# Substitutions in a nanobody against a Cannabaceae transcription elongation factor

A surface that mixes hydrophobic side chains with lysines and arginines poses a double problem: a binder must cover the nonpolar carbon while leaving the charges in contact with water or a polar partner. The target here, a transcription elongation factor from Cannabaceae (possibly a single domain of it), presented such a surface. All structures and outcomes below are predictions from a structural model, plausible but never checked by measurement.

Target sequence: MEKEFLKLFESMKKAADVAACPKVSPNGAEVSRCVDALKKLGSFPINKHLLESTKVGQRLLPLIKKHPNEKIRSMASKLRQKWKTLYIRELTREKKNSSSTDQKAKCDQYKAIKVFKIRLPSGEVLVRVF

Starting nanobody: QVQLQESGGGLVQPGGSLRLSCAASGSTFIIPNMGWYRQAPGKQREQVATITLNGNTNYADSVKGRFTISRDNAKNTVYLQMNSLKPEDTAVYYCNAPSEIDLVFGIGSWGQGTQVTVSS

This is the structural model for those sequences.
Amino acid sequence: MEKEFLKLFESMKKAADVAACPKVSPNGAEVSRCVDALKKLGSFPINKHLLESTKVGQRLLPLIKKHPNEKIRSMASKLRQKWKTLYIRELTREKKNSSSTDQKAKCDQYKAIKVFKIRLPSGEVLVRVF
Amino acid sequence: QVQLQESGGGLVQPGGSLRLSCAASGSTFIIPNMGWYRQAPGKQREQVATITLNGNTNYADSVKGRFTISRDNAKNTVYLQMNSLKPEDTAVYYCNAPSEIDLVFGIGSWGQGTQVTVSS
């Protein structure tokens, strides 16, 4: 499932790169191919684990902010928001279940989370967990 | 939407102490890692101390033995106890406390910063 999803995502990114070329018509076949790829991603049965492992929510940000085609930016933004909404809902359900099982004894047990840092060109340091 | 409230900065003499606090509000989600960073005028922002959800800490070499980071998970609050302060500790101190959602979907938030000035 992850391998199949990543193939769809990479196919979408390739179509977006082609649609970004200066000579491409804003409503041409190249843009339509990217739009179709975004729709396929939106129909994929994605879950919390897949969003965590692939980081596609972050990976859409450059497309949303920098792509020259407004329709592609808008669709990518809506897709990311759809994924974020699903993630929040699943995360909330998971936390509620964890605290509402019959465990008064299982309070405050958080799993260890890997941490890494990203240095931005401006010198800022970000903390990320995979 | 996470909001960060930093407090505890001020002016102290060399050798003095300050305790910084940063409360993360507006989110019901876990904040796995919290940290303090600082930026002196004309310098890049640098990591000072970080603390994981399990209490594992990491310190910059320049502050080891003098600064102590801690957190209160129930309050989503991180603290920095700064002892034996030196003029080179003068900087704006920033809190960074990205939520679980921020770690998956985007870059976490920074606080407004609190000024720490160490001078005689």

Residues are numbered sequentially along each chain, not by an antibody scheme. At the start, CDR3 supplied most of the interface, with binder I101, V104 and F105 gathered around target Y87 and binder E100 forming a salt bridge to target K95. Each trial altered the nanobody and was compared with the parent sequence, the best design up to that point.

## Trial 1: G to T at position 108

Binder G108, in CDR3, had no steady contact with the target. With threonine in its place, computed binding went up, and the variant became the parent sequence.

T108 packed against target L61, probably offering nonpolar surface that glycine lacked. The gain came despite a shift in pose that separated binder F29 from target I88 and broke the backbone hydrogen bonds from binder L103 and V104 to target Q58.

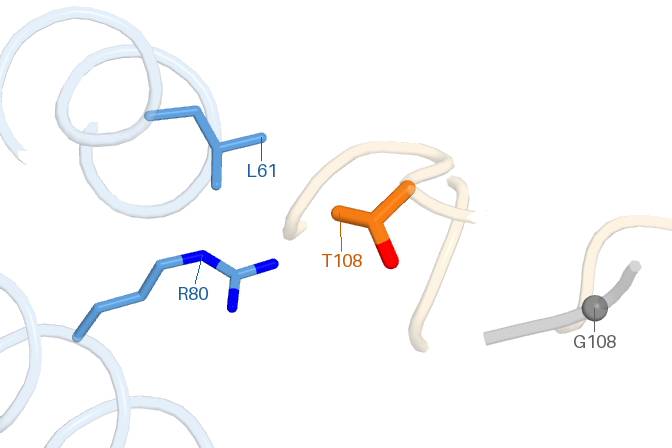
G to T at position 108 near target L61 and R80, with the old binder laid onto the new pose; old side chains are gray, new ones orange and target residues blue. The close-ups each come from a single predicted structure, whose polar contacts are dashed; the text counts only contacts that most of the models share.

## Trial 2: V to L at position 104

Binder V104, in CDR3, lay against the target's helical residues L51, E52 and Y87. Computed binding went down sharply with leucine, and no reliable pose emerged. Both residues are hydrophobic, so shape was the likelier problem: leucine is longer and branches farther from the backbone.

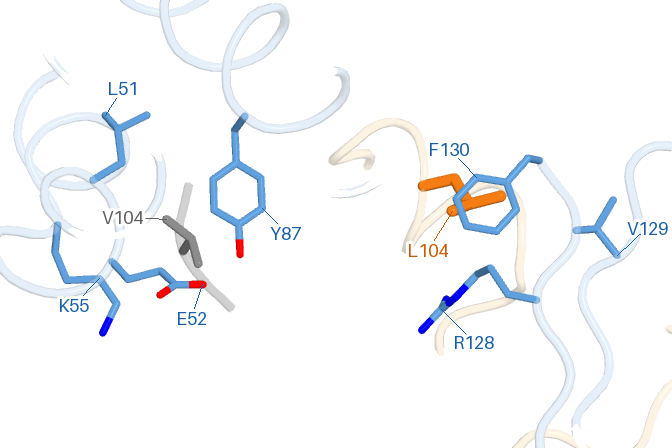
V to L at position 104, laid onto the earlier pose near target L51, E52 and Y87.

## Trial 3: V to L at position 104, I to Q at position 107

The same leucine substitution, beside target L51, E52 and Y87, was paired with replacement of binder I107, a CDR3 residue without a lasting contact. Computed binding went down.

In a shifted pose, L104 kept valine's partners and made a backbone hydrogen bond with target Q58, while Q107 hydrogen-bonded to target K84. However, binder E100 lost target L91 and K95, and binder T108 left target L61. Leucine could apparently fit, but perhaps only at a cost elsewhere.

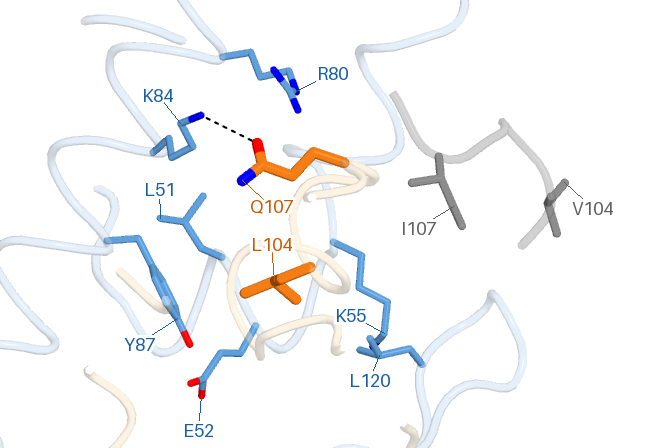
V to L at position 104 and I to Q at position 107 near target L51, K84 and Y87, with the old binder laid onto the new pose.

## Trial 4: I to T at position 30, L to K at position 53, I to V at position 101, T to G at position 108

Binder I30 in CDR1 had no stable partner, and L53 in CDR2 only grazed target V125. Binder I101 rested on target K84, Y87 and I88, and T108 on target L61. Computed binding held about level, so the parent sequence stayed.

V101 preserved isoleucine's contacts, T30 and G108 had no steady ones, and K53 came near the like charge of target K95. The pose shifted, bringing binder F29 onto target L91, T92 and K95, which may have offset the liabilities.

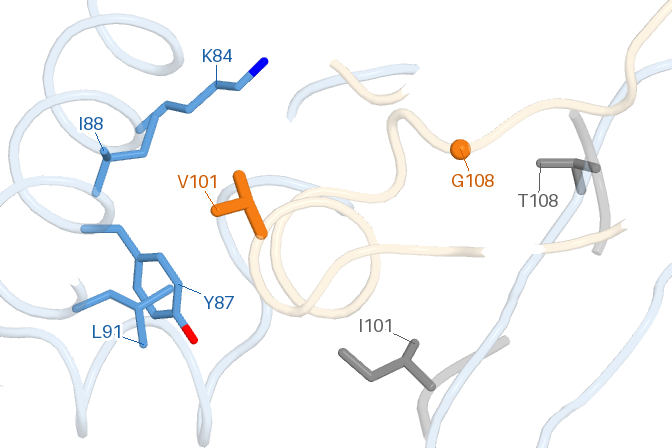
I to V at position 101 and T to G at position 108, with target K84, Y87, I88 and L91 drawn and the old binder laid onto the new pose.

## Trial 5: P to K at position 32, S to V at position 99, L to V at position 103, F to L at position 105

Binder P32 in CDR1 and S99 in CDR3 lacked steady contacts, and L103 brushed target K55 and Q58. Binder F105 sat among target L51, G57, R80, W83, K84 and Y87, its backbone hydrogen-bonded to R80.

Computed binding went down steeply, leaving no trustworthy pose. Removing a ring that filled so much of the helical surface was a plausible cause, although the substitutions could not be separated.

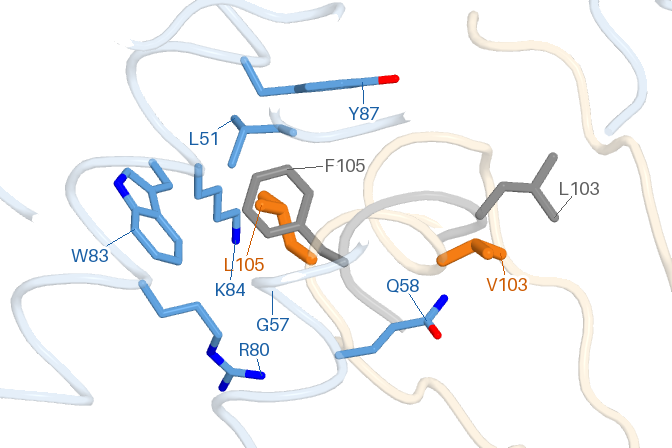
F to L at position 105 and L to V at position 103 near target Q58, R80, W83 and Y87.

## Trial 6: F to I at position 29, P to D at position 32, L to F at position 53, I to T at position 101

In the parent sequence, binder F29 of CDR1 touched target V127, P32 had no regular partner, L53 skimmed target V125, and I101 covered target K84, Y87 and I88. Computed binding was essentially unchanged, and nothing was carried forward.

After a shift in pose, I29 had no steady contact, D32 grazed target Y110, and F53 packed on target I113. T101 retained target Y87 and I88 but lost K84. Small gains and losses may have cancelled.

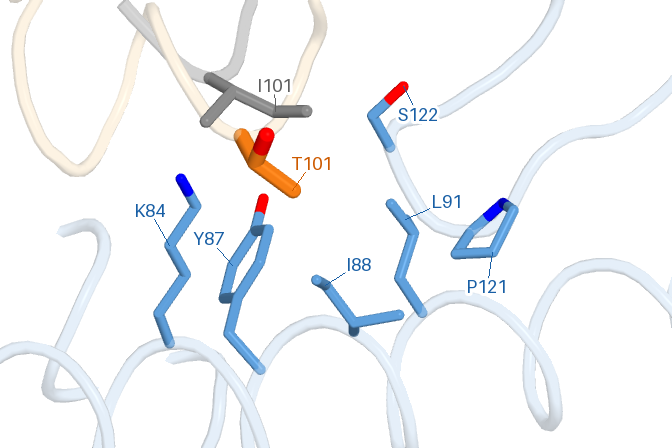
I to T at position 101 near target K84, Y87 and I88.

## Trial 7: I to Q at position 107

Binder I107, which had no persistent target contact, was now replaced alone. Computed binding went down.

Q107 scarcely reached target L61. The pose shifted, returning binder F29 to target I88 and restoring the backbone hydrogen bonds from binder L103 and V104 to target Q58. These contacts did not explain the decline.

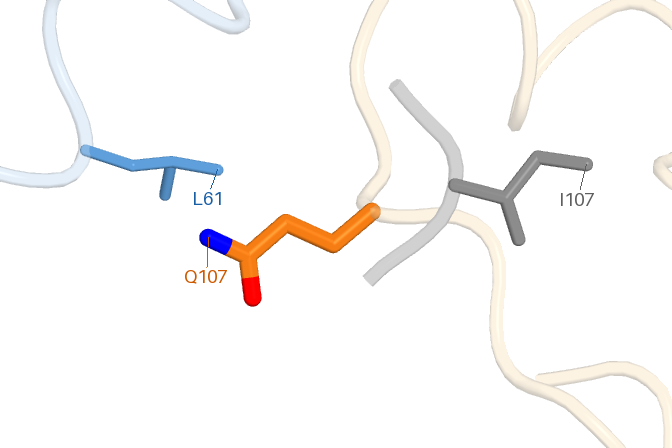
I to Q at position 107 near target L61, with the old binder laid onto the new pose.

## Trial 8: F to M at position 29

Methionine replaced the binder ring that lay on target V127. Computed binding stayed much the same, as did the parent sequence. The pose shifted and M29 found no lasting partner, suggesting that the contact with V127 had contributed little.

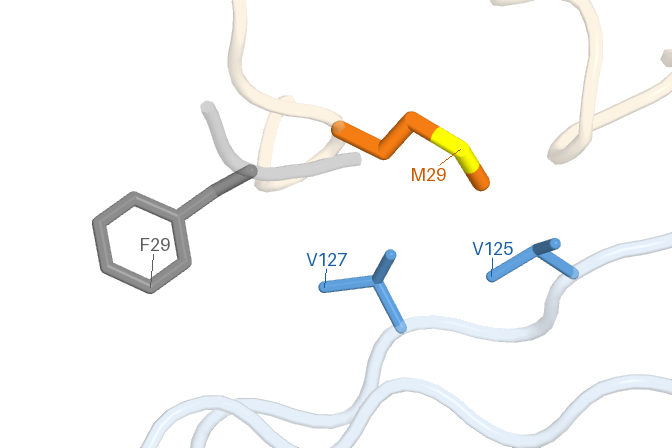
F to M at position 29 near target V125 and V127, with the old binder laid onto the new pose.

## Trial 9: P to V at position 98, V to L at position 104

Binder P98, in CDR3, made no steady contact, whereas V104 met target L51, E52 and Y87. Computed binding went far down, and the model gave no dependable pose. Leucine at 104 had done the same alone, so the result said little about valine at 98.

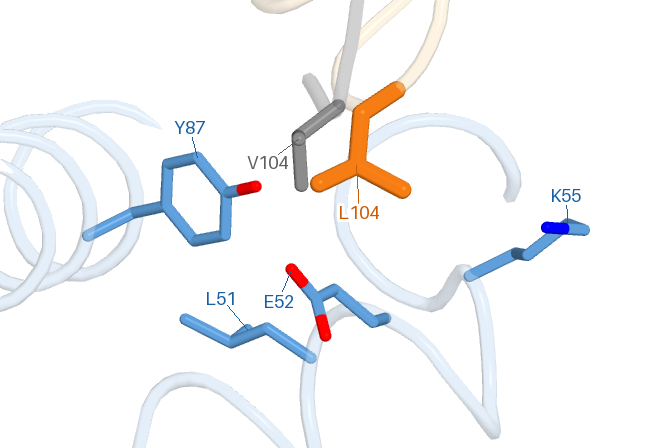
V to L at position 104 near target L51, E52, K55 and Y87.

## Trial 10: L to V at position 53, T to N at position 108

Binder L53 lightly touched target V125, and T108 leaned on target L61. With both replaced, computed binding went down.

Neither new residue held a contact, although the shifted pose brought binder F29 onto target K95. Asparagine lacks threonine's methyl group and may have suited L61 less well, but the shorter side chain at 53 could also have mattered.

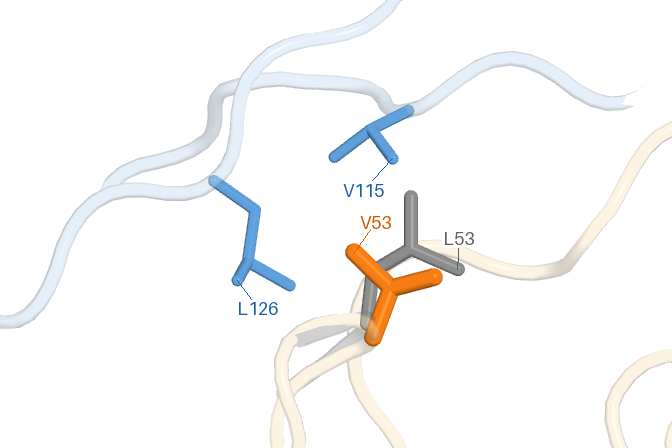
L to V at position 53 near target V115 and L126, with the old binder laid onto the new pose.

## Trial 11: L to V at position 103, F to E at position 105

Binder L103 skirted target K55 and Q58, while F105 occupied the patch around target L51, W83 and Y87. Computed binding went down heavily, with no credible pose.

Target R80 and K84 bordered this patch, but lysine and arginine also offer long carbon stems for packing. Glutamate probably put a charge where nonpolar bulk was needed.

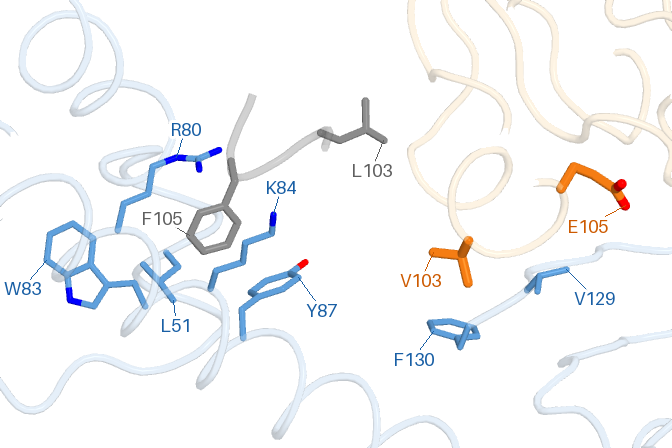
F to E at position 105 and L to V at position 103, laid onto the earlier pose near target R80, W83, K84 and Y87.

## Trial 12: L to W at position 53, F to E at position 105

Binder L53 made glancing contact with target V125, and F105 nestled beside target W83 and Y87. Computed binding again went down sharply, and no pose could be assigned with confidence. Glutamate at 105 was common to this trial and the previous one, making it the likeliest cause, though it was never tested alone.

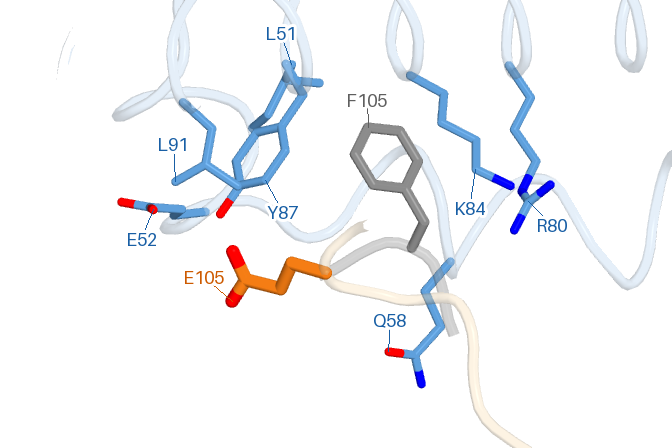
F to E at position 105, laid onto the earlier pose near target L51, R80, K84 and Y87.

## Trial 13: P to L at position 32, L to I at position 53, I to V at position 101, I to Q at position 107

Binder P32 and I107 had no steady partners, L53 just reached target V125, and I101 packed against target K84, Y87 and I88. Computed binding went up, and all these substitutions entered the parent sequence.

The nanobody adopted a different pose. L32 lay on target Y110, I53 on target K111 and Q107 on target L61, while V101 kept its predecessor's contacts. Broader packing by CDR1 and CDR2 may have helped, but no single substitution could be credited. Glutamine at 107 had been unfavorable alone, so its effect may have depended on its surroundings.

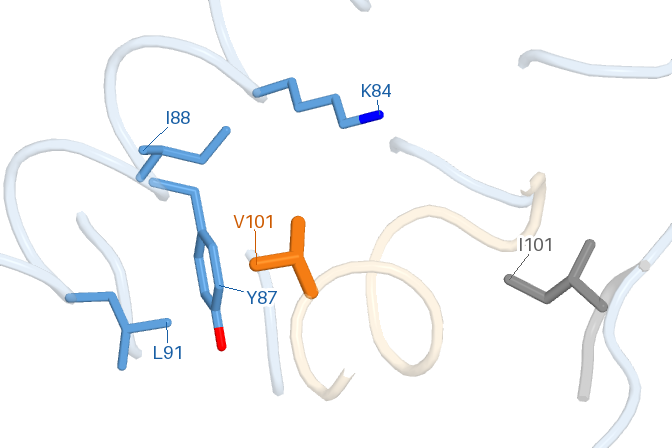
I to V at position 101 near target K84, Y87 and I88, with the old binder laid onto the new pose.

## Trial 14: N to D at position 33, P to V at position 98

Binder N33, in CDR1, had no consistent contact, while P98 now touched target V127. Computed binding went up with the pair, and both were carried forward.

D33 packed against target K117, on a strand, and formed a salt bridge with it. V98 reached target V115 as well as V127. Binder Q107 also gained a hydrogen bond to target R80, and binder T108 packed on target V125 and hydrogen-bonded to its backbone. Matching charge to charge and valine to valine probably helped, in unknown proportions.

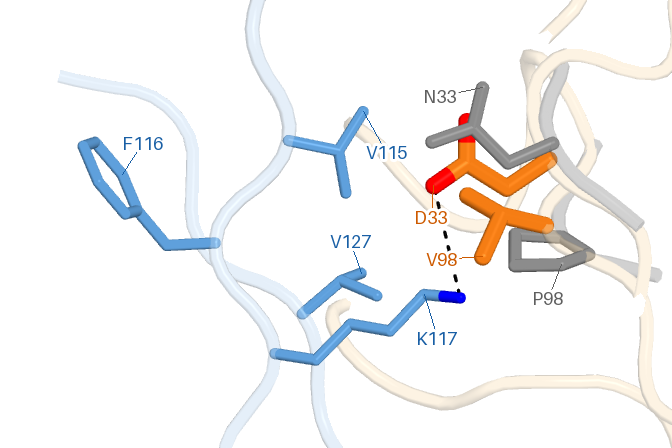
N to D at position 33 and P to V at position 98 near target V115, K117 and V127.

## Trial 15: I to L at position 30, I to P at position 53, L to Y at position 103, F to Y at position 105

Binder I30 now touched target K106, C107 and Y110, and I53 touched target K111. Binder L103 lay on target Y110 and V129 with a backbone hydrogen bond to target Q58, and F105 filled its helical patch. Computed binding went down by a large margin.

L30 lost target Y110, and P53 traded target K111 for C107. Y103 added target K55 and I113, while Y105 hydrogen-bonded to the backbone of target W83 and K84 but left L51. Binder E100 gained a salt bridge to target K106, yet binder N54 lost its hydrogen bond to target K111, and binder V101 and Q107 parted from target K84 and L61, respectively. The new polar bonds apparently could not repay the disrupted fit.

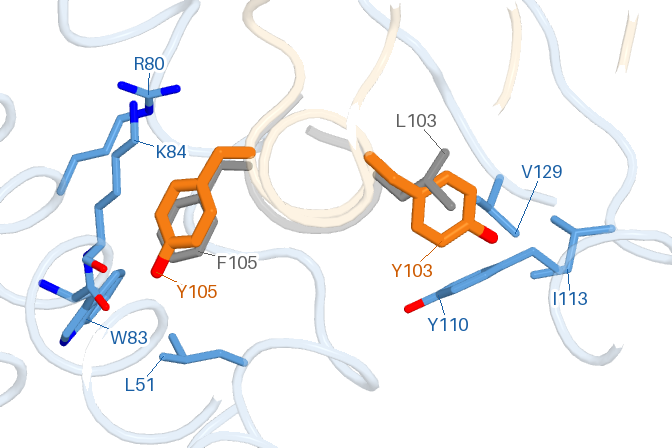
F to Y at position 105 and L to Y at position 103 near target L51, W83, K84 and Y110.

## Trial 16: L to N at position 32, D to G at position 33, V to T at position 104, G to R at position 106

Binder L32 covered target Y110, and D33 paired with target K117. Binder V104 met target L51, E52 and Y87 and hydrogen-bonded to Q58, while G106 in CDR3 made a backbone-to-backbone hydrogen bond with target V127.

Computed binding went down steeply, without a reliable pose. Two hydrophobic residues had become polar, a salt bridge partner was gone, and arginine may have crowded the strand; any of these could have contributed.

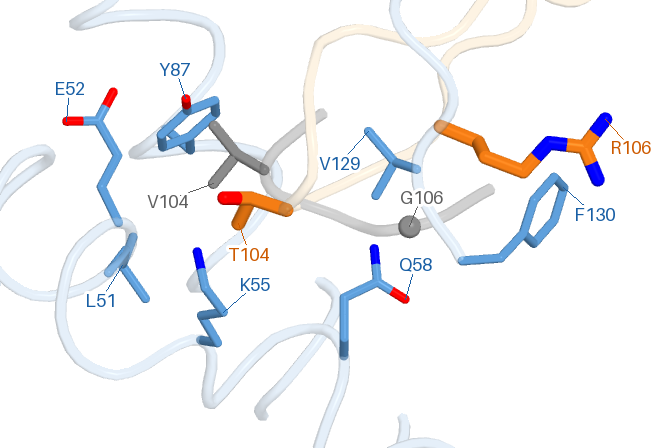
V to T at position 104 and G to R at position 106 near target L51, Q58, Y87 and V129.

## Trial 17: Q to E at position 107

Binder Q107 packed on target L61 and hydrogen-bonded to target R80 and E124. With glutamate, computed binding went down.

E107 formed a salt bridge with target R80 and touched target P121, but lost L61 and E124. As the pose shifted, binder D33 switched from target K117 to R128, binder V98 gained target F116, and binder F29 left target K95. A neutral amide can hydrogen-bond to both a positive and a negative neighbor, whereas glutamate was probably repelled by E124.

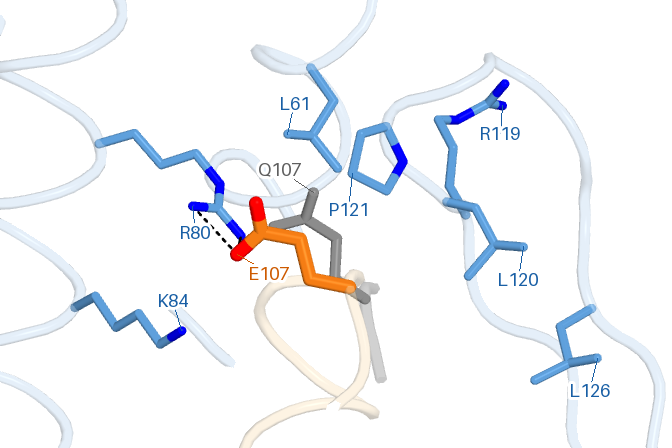
Q to E at position 107 near target L61, R80 and P121.

## The final design

The best design came from trial 14 and combined the substitutions of trials 1, 13 and 14. Its computed binding was far above that of the starting nanobody, and its interface was predicted with confidence.

Final nanobody: QVQLQESGGGLVQPGGSLRLSCAASGSTFIILDMGWYRQAPGKQREQVATITINGNTNYADSVKGRFTISRDNAKNTVYLQMNSLKPEDTAVYYCNAVSEVDLVFGQTSWGQGTQVTVSS

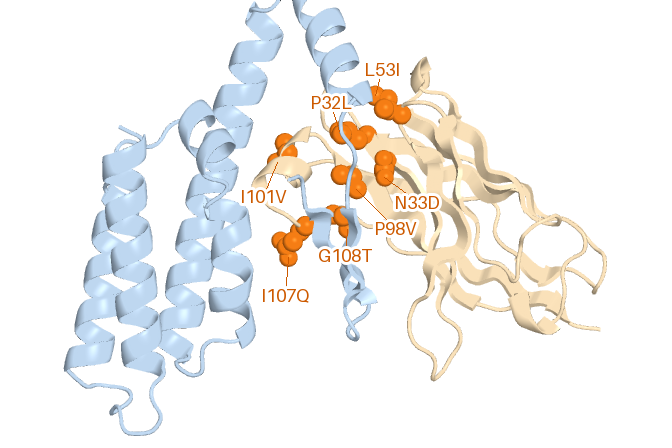
The final complex, with the target pale blue, the binder pale orange and side chains that differ from the start as orange spheres.

## What the predictions favor

The predictions favored a hydrophobic CDR3 core against the target helices: phenylalanine at binder position 105 beside target L51, W83 and Y87, valine at 104, and valine or isoleucine at 101. Glycine at binder 106 and threonine at 108 hydrogen-bonded to the backbone of a target strand, while valine at 98 covered target V115 and V127. Hydrophobic residues at binder 30, 32, 53 and 103 extended the packing around target Y110 and K111.

Around this core, the favored design paired binder D33 with target K117 and binder E100 with target K95, and placed a neutral glutamine at 107 between target R80 and E124. The predictions argued against leucine at 104 and glutamate at 107. They also cautioned against replacing binder F105, since every variant that did so had much lower computed binding, although each carried other substitutions too.